# Shaping an antibody interface against an anti-sigma factor antagonist

The target is an anti-sigma factor antagonist from Streptomyces. The site is largely helical, with hydrophobic side chains lying alongside polar residues and arginines. The binder is an antibody Fv. All structures and binding effects described here are computed, not measured.

Target sequence: MSTNDEQGWLRVTQTCRSGVTVITVRGEIDHDTAGPLRLALSAAGDEAVPRVVVDLSGVTFMDSSGLNTFLTAYARFSEAGGWLRLAGPQGSPLRTLRLLGMATVLRCSATVDEALAE

Starting design: VH: EVQLVQSGAEVKKPGESLKISCKGSGYTFTDFIMGWVRQMPGKGLEWMGDIFPVSLMATYSEKFKVQVTISADKSISTAYLQWSSLKASDTAMYYCARIYINLGDDWVAVLDYWGQGTLVTVSS VL: DIVMTQTPLSLSVTPGQPASISCRSSQSLEDEDGDIVFHWYLQKPGQSPQLLIYKVSNRASGVPDRFSGSGSGTDFTLKISRVEAEDVGVYYCSQITAGKITFGQGTKVEIK

Computed backbone of the complex, before any changes:
Amino acid sequence: MSTNDEQGWLRVTQTCRSGVTVITVRGEIDHDTAGPLRLALSAAGDEAVPRVVVDLSGVTFMDSSGLNTFLTAYARFSEAGGWLRLAGPQGSPLRTLRLLGMATVLRCSATVDEALAE
Amino acid sequence: EVQLVQSGAEVKKPGESLKISCKGSGYTFTDFIMGWVRQMPGKGLEWMGDIFPVSLMATYSEKFKVQVTISADKSISTAYLQWSSLKASDTAMYYCARIYINLGDDWVAVLDYWGQGTLVTVSS
Amino acid sequence: DIVMTQTPLSLSVTPGQPASISCRSSQSLEDEDGDIVFHWYLQKPGQSPQLLIYKVSNRASGVPDRFSGSGSGTDFTLKISRVEAEDVGVYYCSQITAGKITFGQGTKVEIK
């Protein structure tokens, strides 16, 4: 577990589970840190029919840069016949999604397993 | 200096189409949500919907969902409000307004800058 | 949808006197963390609305300190400690919940 939340850094890893790319994000998502996340989502979007779950359970902060990143990927994947789903938002990420009514649009689930069950 | 400049007043007949515009300047257009607000003559303010300019995802009040289309062209920093078939009851002042969002310490979403308004008059 | 009800709908004030406007929401505006996205706007005669108070009690840039906001839950108040001629116009409360924005009916403030 990283204890370096004050410095605003982000770790992004990914796996594949039954044709679904699972992107796991830990740390804070903001203008300065979102680059690795954008790259991961861009690469996932190169699939013919991208199906992506982003695990936000390790994310402690998300600003409008993070939201824009997800909405851009959502639109791109939907046009390709795929989808984007978010799993495990809590705290700041969840408040952001709820404030703007985006928790339903981005198919937020409590866990990755729930997001994959669809 | 943030400015939202709207297209000029319109006089239309029922059944005609219309597209009005709102151009944002003095800020990074794609960093903010752009909303549309109606004010009928002598009445209060009604939120119609808004758009995220990056994703082009629009959201609507249920009252206006099938009556108007909200769109944007981020290359010219402009949002649009559009009717396919105007009604006399669409006679109103229409404002665009920028939605400022701060998701940090000051946690807020607010309509911080407003356009000058576009008066739309629909009459036979 | 959340309904915002303002009282009074019209207010006539002698210059220099205080004014108070109430806004009640149909349900609590506090989220799980106690945050409230509630604002006041002023529309001066012939002008566009302008932000006056954001997030219950914070004055927007350039707003004089004679304006103050307070409230929680369902009940919110805007106070003007000494009304001046430039304060005439229609005051609207507003909230944002789940991406939906609603306004009160407006309170017209006039000088006697």
């Amino acid at each position: 577990m990283s204890t370096n939340d004050e410095q605003g850094w982000l770790r992004v890893t990914q796996t594949c589970r039954s044709g679904v790319t699972v992107i796991t994000v830990r740390g804070e998502i903001d203008h300065d840190t979102a680059g690795p996340l954008r790259l991961a989502l861009s690469a996932a979007g190169d699939e013919a029919v991208p199906r992506v779950v982003v695990d936000l359970s390790g994310v402690t902060f998300m600003d409008s840069s993070g939201l824009n990143t997800f909405l851009t990927a959502y639109a791109r994947f939907s046009e390709a016949g795929g989808w984007l789903r978010l799993a495990g938002p809590q705290g700041s990420p969840l408040r952001t999604l709820r404030l703007l009514g985006m928790a339903t649009v981005l198919r937020c689930s409590a866990t990755v397993d729930e997001a994959l069950a669809e | 200096e943030v400015q939202l400049v709207q297209s000029g007043a319109e006089v239309k007949k029922p059944g005609e189409s219309l597209k009005i515009s709102c151009k944002g300047s003095g800020y990074t257009f794609t960093d903010f949500i752009m909303g549309w607000v109606r004010q009928m003559p002598g009445k209060g303010l009604e939120w119609m919907g808004d758009i995220f300019p990056v994703s082009l995802m629009a959201t609507y009040s249920e009252k206006f969902k099938v009556q108007v289309t909200i769109s944007a062209d981020k290359s010219i920093s402009t949002a649009y409000l559009q009717w396919s078939s105007l009604k006399a009851s669409d006679t109103a002042m229409y404002y665009c307004a920028r939605i400022y969002i701060n998701l940090g310490d000051d946690w807020v979403a607010v309509l911080d800058y407003w356009g000058q308004g576009t008066l739309v008059t629909v009459s036979s | 949808d959340i309904v915002m009800t303002q009282t009074p709908l019209s207010l006539s004030v002698t210059p220099g006197q205080p004014a108070s406007i109430s806004c009640r929401s149909s349900q609590s505006l506090e989220d799980e963390d106690g945050d409230i996205v509630f604002h006041w706007y002023l529309q001066k005669p012939g002008q566009s609305p302008q932000l006056l108070i954001y997030k219950v009690s914070n004055r927007a840039s350039g707003v004089p300190d004679r304006f103050s906001g307070s409230g929680s839950g369902t009940d919110f108040t805007l106070k003007i400690s000494r009304v001046e001629a430039e304060d005439v116009g229609v005051y609207y409360c507003s909230q944002i919940t789940a991406g939906k924005i609603t306004f009160g009916q407006g309170t017209k403030v006039e000088i006697k």

Binder residues carry the prefix H: for the heavy chain or L: for the light chain, and target residues carry none. Numbering is sequential along each chain. Each step modifies the running best and is compared with it.

## CDR-H3 beside R95 and L99

Step 1 substitutes W to E at position H:107, where the tryptophan rests against R95, T96 and L99. Predicted binding is about the same, so the starting design remains the running best. The glutamate forms a salt bridge with R95 but gives up T96 and L99, suggesting that a charge pair roughly compensates for lost packing.

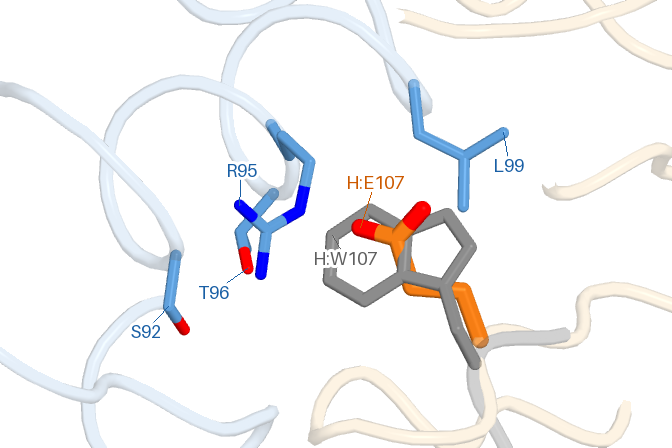
W to E at position H:107, with the old side chain gray, the new one orange, and target residues S92, R95, T96 and L99 blue. Throughout, dashed lines are the polar contacts of just the one model drawn; some don't hold up in repeat predictions, and the text doesn't count them.

Step 2 replaces the same tryptophan differently, with W to P at position H:107. Predicted binding is stronger, and this variant becomes the running best. Proline only grazes R95 in this model, so its contacts do not explain the gain. Its ring may restrict the loop to a shape that suits the site.

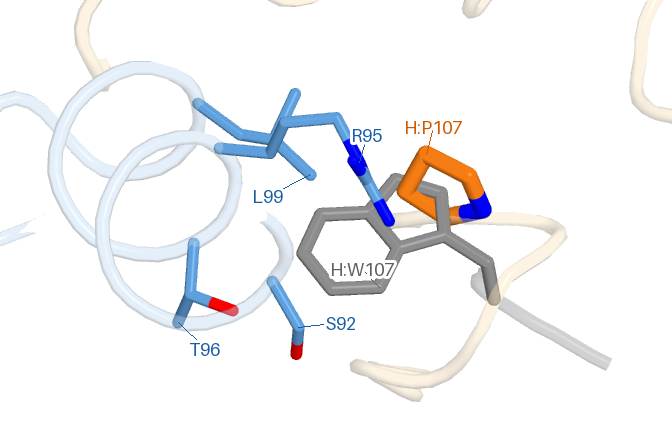
W to P at position H:107, beside target residues S92, R95, T96 and L99.

## CDR-H2 against L71

Step 3 combines F to Y at position H:52, S to E at position H:55 and D to S at position L:33. The phenylalanine contacts L67 and L71, the serine meets L71, and the CDR-L1 aspartate pairs with R95. The variant is far inferior by the score and is set aside. H:Y52 touches L71 and M102 but not L67, H:E55 stays against L71, and L:S33 replaces the salt bridge with a hydrogen bond. Added polarity beside the leucines may be costly, although no substitution can be singled out.

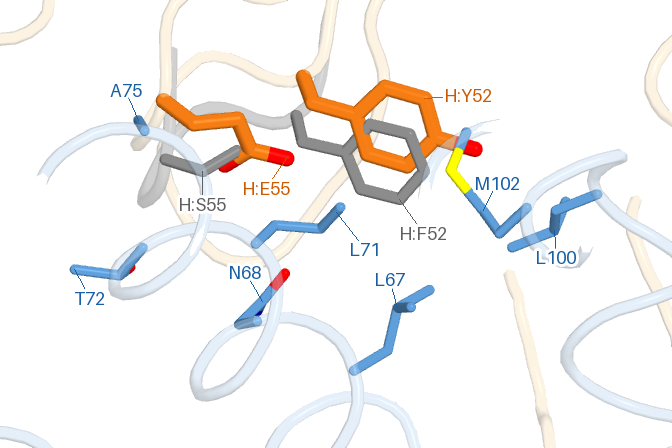
F to Y at position H:52 and S to E at position H:55, with target residues including L67, L71 and M102.

Step 4 changes only the serine beside L71, with S to T at position H:55. Predicted binding is weaker, and serine stays. Threonine still reaches L71, while a backbone hydrogen bond from H:L103 to S92 disappears elsewhere. Space here may be tight enough that an extra methyl group shifts the fit.

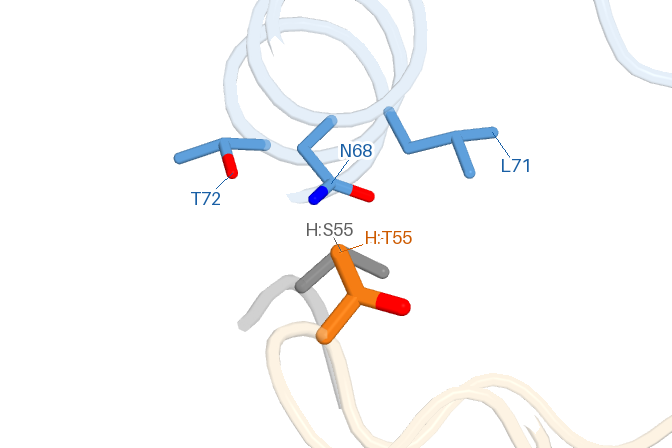
S to T at position H:55, near target residues N68, L71 and T72.

## The heavy-chain loops along F61 to Y74

Step 5 substitutes L to F at position H:103 in CDR-H3. The leucine lies against M62, D63, S64 and T96, and its backbone hydrogen-bonds to S92. Predicted binding is much stronger, making this the running best. Phenylalanine keeps those contacts and adds F61 and L67, so its broad ring probably fills a partly hydrophobic hollow more completely. Elsewhere, H:D31 gains a hydrogen bond to S64, while L:D33 loses its salt bridge with R95.

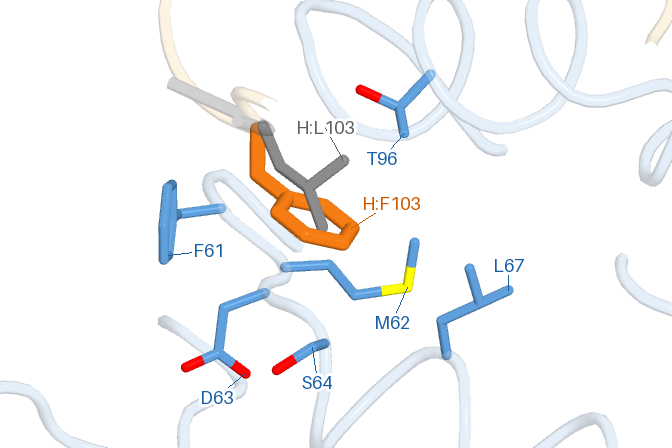
L to F at position H:103, among target residues F61, M62, D63, S64, L67 and T96.

Step 6 brings together V to E at position H:54, M to I at position H:57 and V to Y at position H:108. In CDR-H2, H:V54 contacts N68 and H:M57 reaches L71, Y74, M102 and V105. In CDR-H3, H:V108 just brushes L99. The combination is superior by the score, and all three substitutions enter the running best.

H:E54 and H:Y108 have the same partners as their predecessors, and H:I57 keeps only L71 and Y74. However, H:P107 now settles against T96 and L99, and H:D31 against S64, while L:V37 and L:I96 leave L99. The gain may reflect this wider adjustment and cannot be assigned to one substitution.

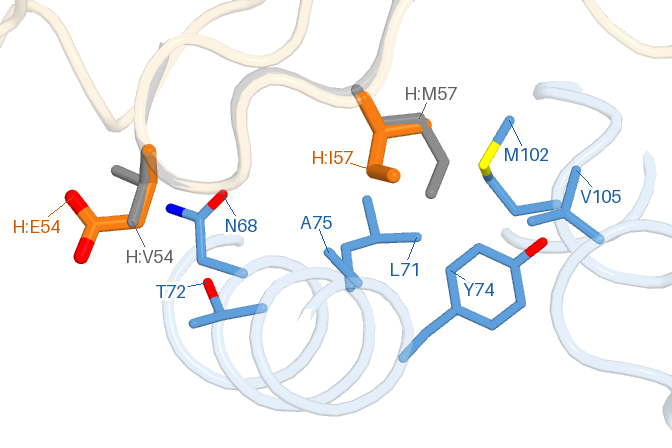
M to I at position H:57 and V to E at position H:54, with target residues including N68, L71, Y74, M102 and V105.

Step 7 substitutes G to T at position H:104, a CDR-H3 glycine in marginal contact with F61 and S92. Predicted binding is essentially unchanged, and the glycine is retained. Threonine merely skims S92, so the added side chain appears to fit without contributing much.

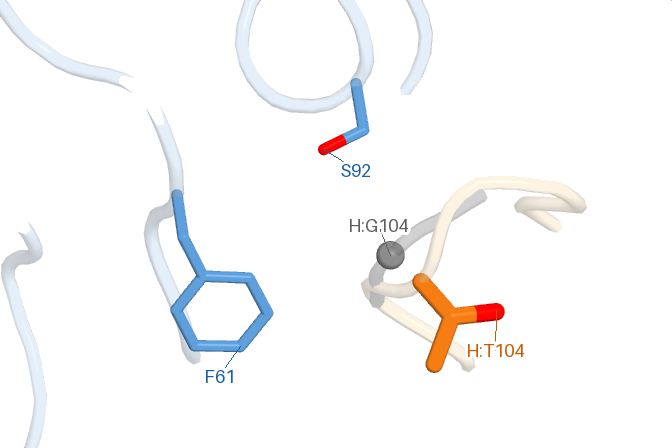
G to T at position H:104, near target residues F61 and S92.

Step 8 combines D to Q at position H:31, F to N at position H:103 and D to W at position L:35. H:D31 in CDR-H1 hydrogen-bonds to S64, H:F103 sits among F61 through S64, L67 and T96, and L:D35 in CDR-L1 forms a salt bridge with R95. The result is inferior by the score and is not carried forward.

H:N103 hydrogen-bonds to the backbone of S64 but loses M62, L67 and T96. H:Q31 and L:W35 make only glancing contacts. Losing the aromatic ring is a plausible cost, given step 5, but the lost polar interactions may also matter.

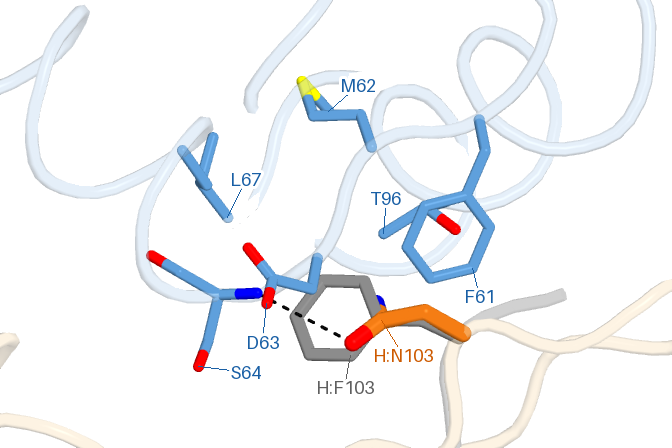
F to N at position H:103, among target residues F61, M62, D63, S64, L67 and T96.

## CDR-H3 and CDR-L1 around S92, R95 and R98

Step 9 substitutes G to S at position H:104, the glycine at the edge of F61 and S92. Predicted binding holds level, and the running best stands. Like threonine, serine makes only faint contact with S92, which suggests that small polar side chains have little to gain here.

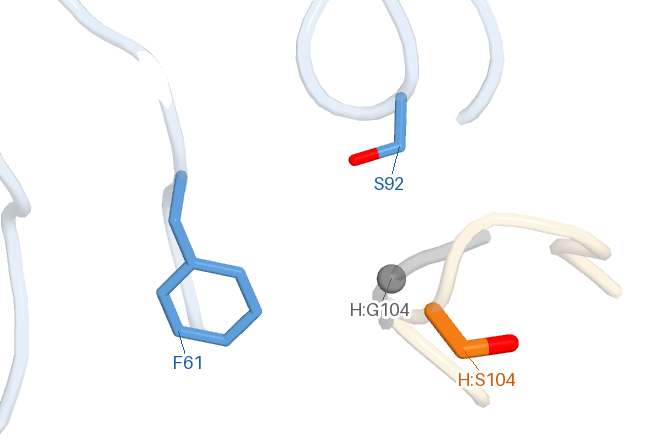
G to S at position H:104, near target residues F61 and S92.

Step 10 repeats G to S at position H:104 and adds E to D at position L:32 and D to Y at position L:35. The original light-chain residues form salt bridges with R98 and R95, respectively. By the score, the variant is comparable, and it is not adopted. L:D32 keeps the bridge to R98, while L:Y35 lies against R95 without pairing charges. L:D33 picks up a bridge to R95, so neighboring acids may cover for one another.

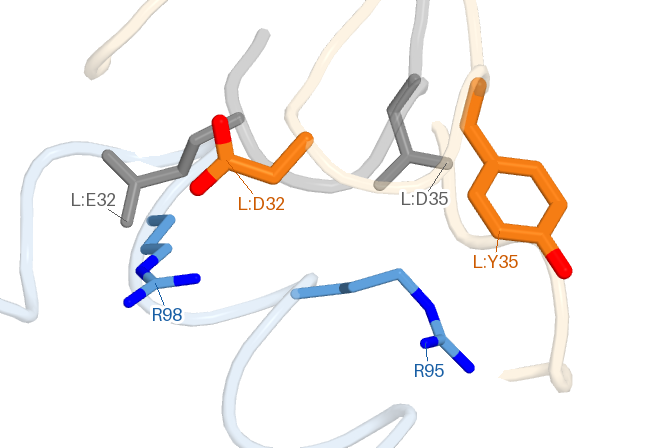
E to D at position L:32 and D to Y at position L:35, with target residues R95 and R98.

Step 11 introduces D to Q at position H:31, D to Y at position H:106 and P to Y at position H:107. Beforehand, H:D31 hydrogen-bonds to S64, H:D106 grazes R95, and H:P107 rests on R95, T96 and L99. Predicted binding is weaker, so none is kept. H:Q31 loses the hydrogen bond, H:Y106 finds no lasting partner, and H:Y107 contacts only R95. Removing proline may undo a favorable loop shape, though H:Q31, shared with step 8, could also contribute.

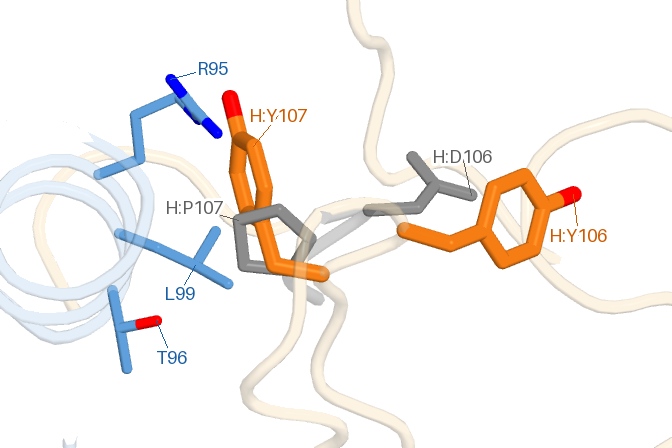
P to Y at position H:107 and D to Y at position H:106, beside target residues R95, T96 and L99.

## Across the L71 and L99 helices

Step 12 combines S to M at position H:55, D to L at position H:105 and D to A at position L:35. The serine touches L71 and T72, the backbone of H:D105 hydrogen-bonds to R95, and L:D35 pairs with that same arginine. Predicted binding is much weaker, and the running best is unchanged.

H:M55 and H:L105 preserve their predecessors' contacts, but L:A35 has no stable partner. H:D31 also parts from S64, and H:I57 from Y74. Crowding at H:55 would agree with step 4, whereas step 10 suggests that the L:35 salt bridge is replaceable. The individual effects remain unresolved.

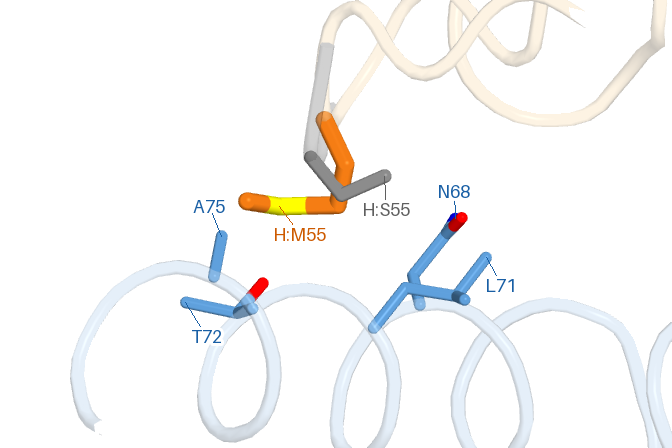
S to M at position H:55, near target residues N68, L71, T72 and A75.

Step 13 makes the substitutions N to Y at position H:102, A to I at position H:109 and E to S at position L:32. The asparagine lightly touches T96, the alanine skirts L99 and L100, and the glutamate forms a salt bridge with R98. Predicted binding scarcely changes, and the variant is left behind. H:I109 meets L100 as H:I101 loses it, H:Y102 has no consistent contact, and L:S32 gives up the bridge while L:D33 gains one with R95. These gains and losses may cancel.

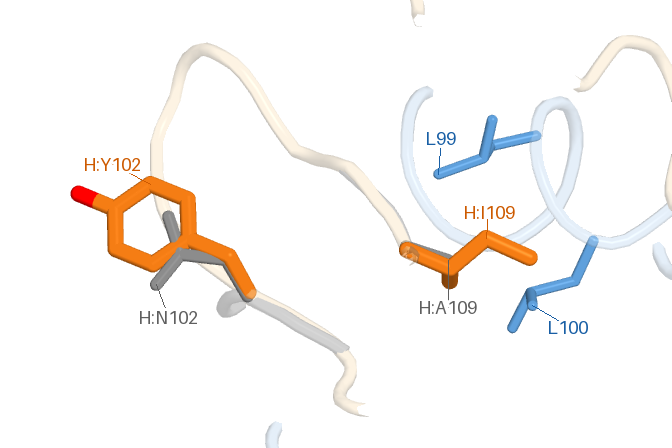
A to I at position H:109 and N to Y at position H:102, with target residues L99 and L100.

Step 14 combines S to D at position H:55, I to Q at position H:57 and P to Q at position H:107. The serine contacts L71 and T72, the isoleucine L71 and Y74, and the proline R95, T96 and L99. This variant is far inferior by the score and is dropped. Its position on the target cannot be modelled reliably, so its contacts are unknown. Larger or more polar groups may be poorly accommodated against these leucine-bearing surfaces.

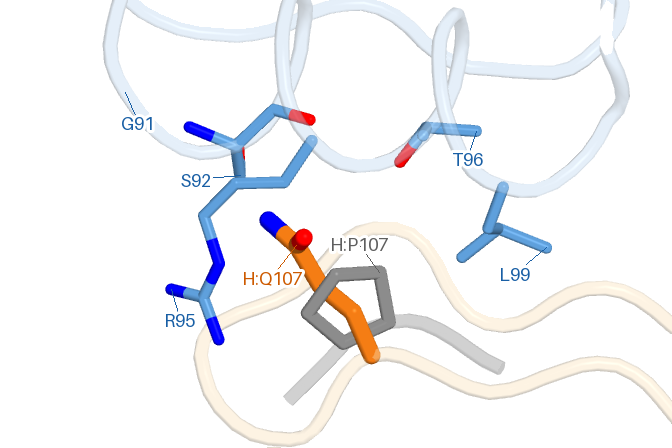
P to Q at position H:107, with the variant laid onto the earlier design's pose beside target residues G91, S92, R95, T96 and L99.

Step 15 substitutes D to N at position H:105, whose backbone hydrogen-bonds to R95. Predicted binding is much the same, and aspartate stays. Asparagine preserves the bond, although H:F103 loses contact with L67. Because the bond uses the main chain, the side-chain charge probably matters little.

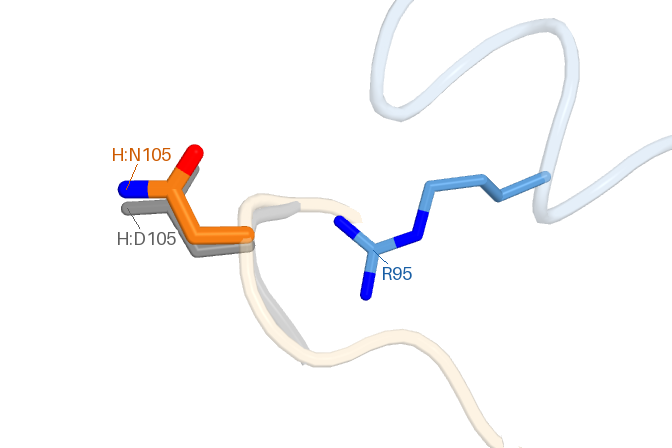
D to N at position H:105, beside target residue R95.

## The whole interface

The overall best is the design from step 6, whose predicted binding is much stronger than that of the start and whose interface is modelled with confidence. It carries the new residues H:E54, H:I57, H:F103, H:P107 and H:Y108, with the light chain unchanged.

Final design: VH: EVQLVQSGAEVKKPGESLKISCKGSGYTFTDFIMGWVRQMPGKGLEWMGDIFPESLIATYSEKFKVQVTISADKSISTAYLQWSSLKASDTAMYYCARIYINFGDDPYAVLDYWGQGTLVTVSS VL: DIVMTQTPLSLSVTPGQPASISCRSSQSLEDEDGDIVFHWYLQKPGQSPQLLIYKVSNRASGVPDRFSGSGSGTDFTLKISRVEAEDVGVYYCSQITAGKITFGQGTKVEIK

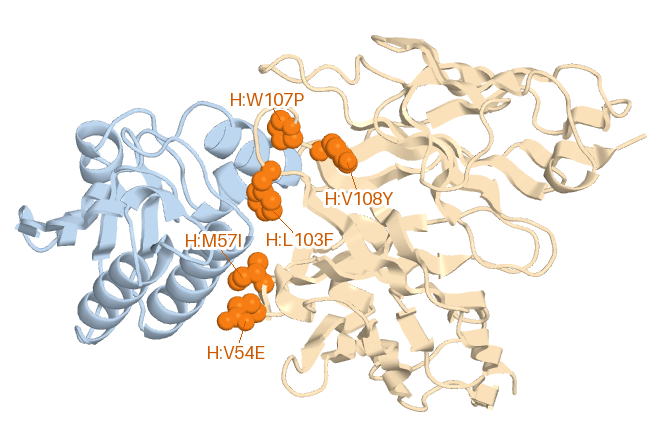
The whole final complex, with the target pale blue, the binder pale orange, and side chains that differ from the start as orange spheres.

The predictions most clearly favor phenylalanine at H:103, reaching F61 and L67, and proline at H:107, beside R95, T96 and L99. Around L71 they favor a small serine at H:55, flanked by hydrophobic residues at H:52 and H:57, though the evidence for those flanking positions comes from combined substitutions. The same caution applies to the aspartate at H:31 that hydrogen-bonds to S64.

In the light chain, the favored design presents an acidic CDR-L1 to R95 and R98, with some freedom in which residues form the salt bridges. The backbones of L:A98 and L:G99 hydrogen-bond to that of L99. In CDR-H3, H:104 tolerates small polar side chains, and H:105 need not be charged. The predictions argue against enlarging H:55, and against combinations that put more polar side chains in place of the nonpolar ones at H:52, H:57, H:103 or H:107.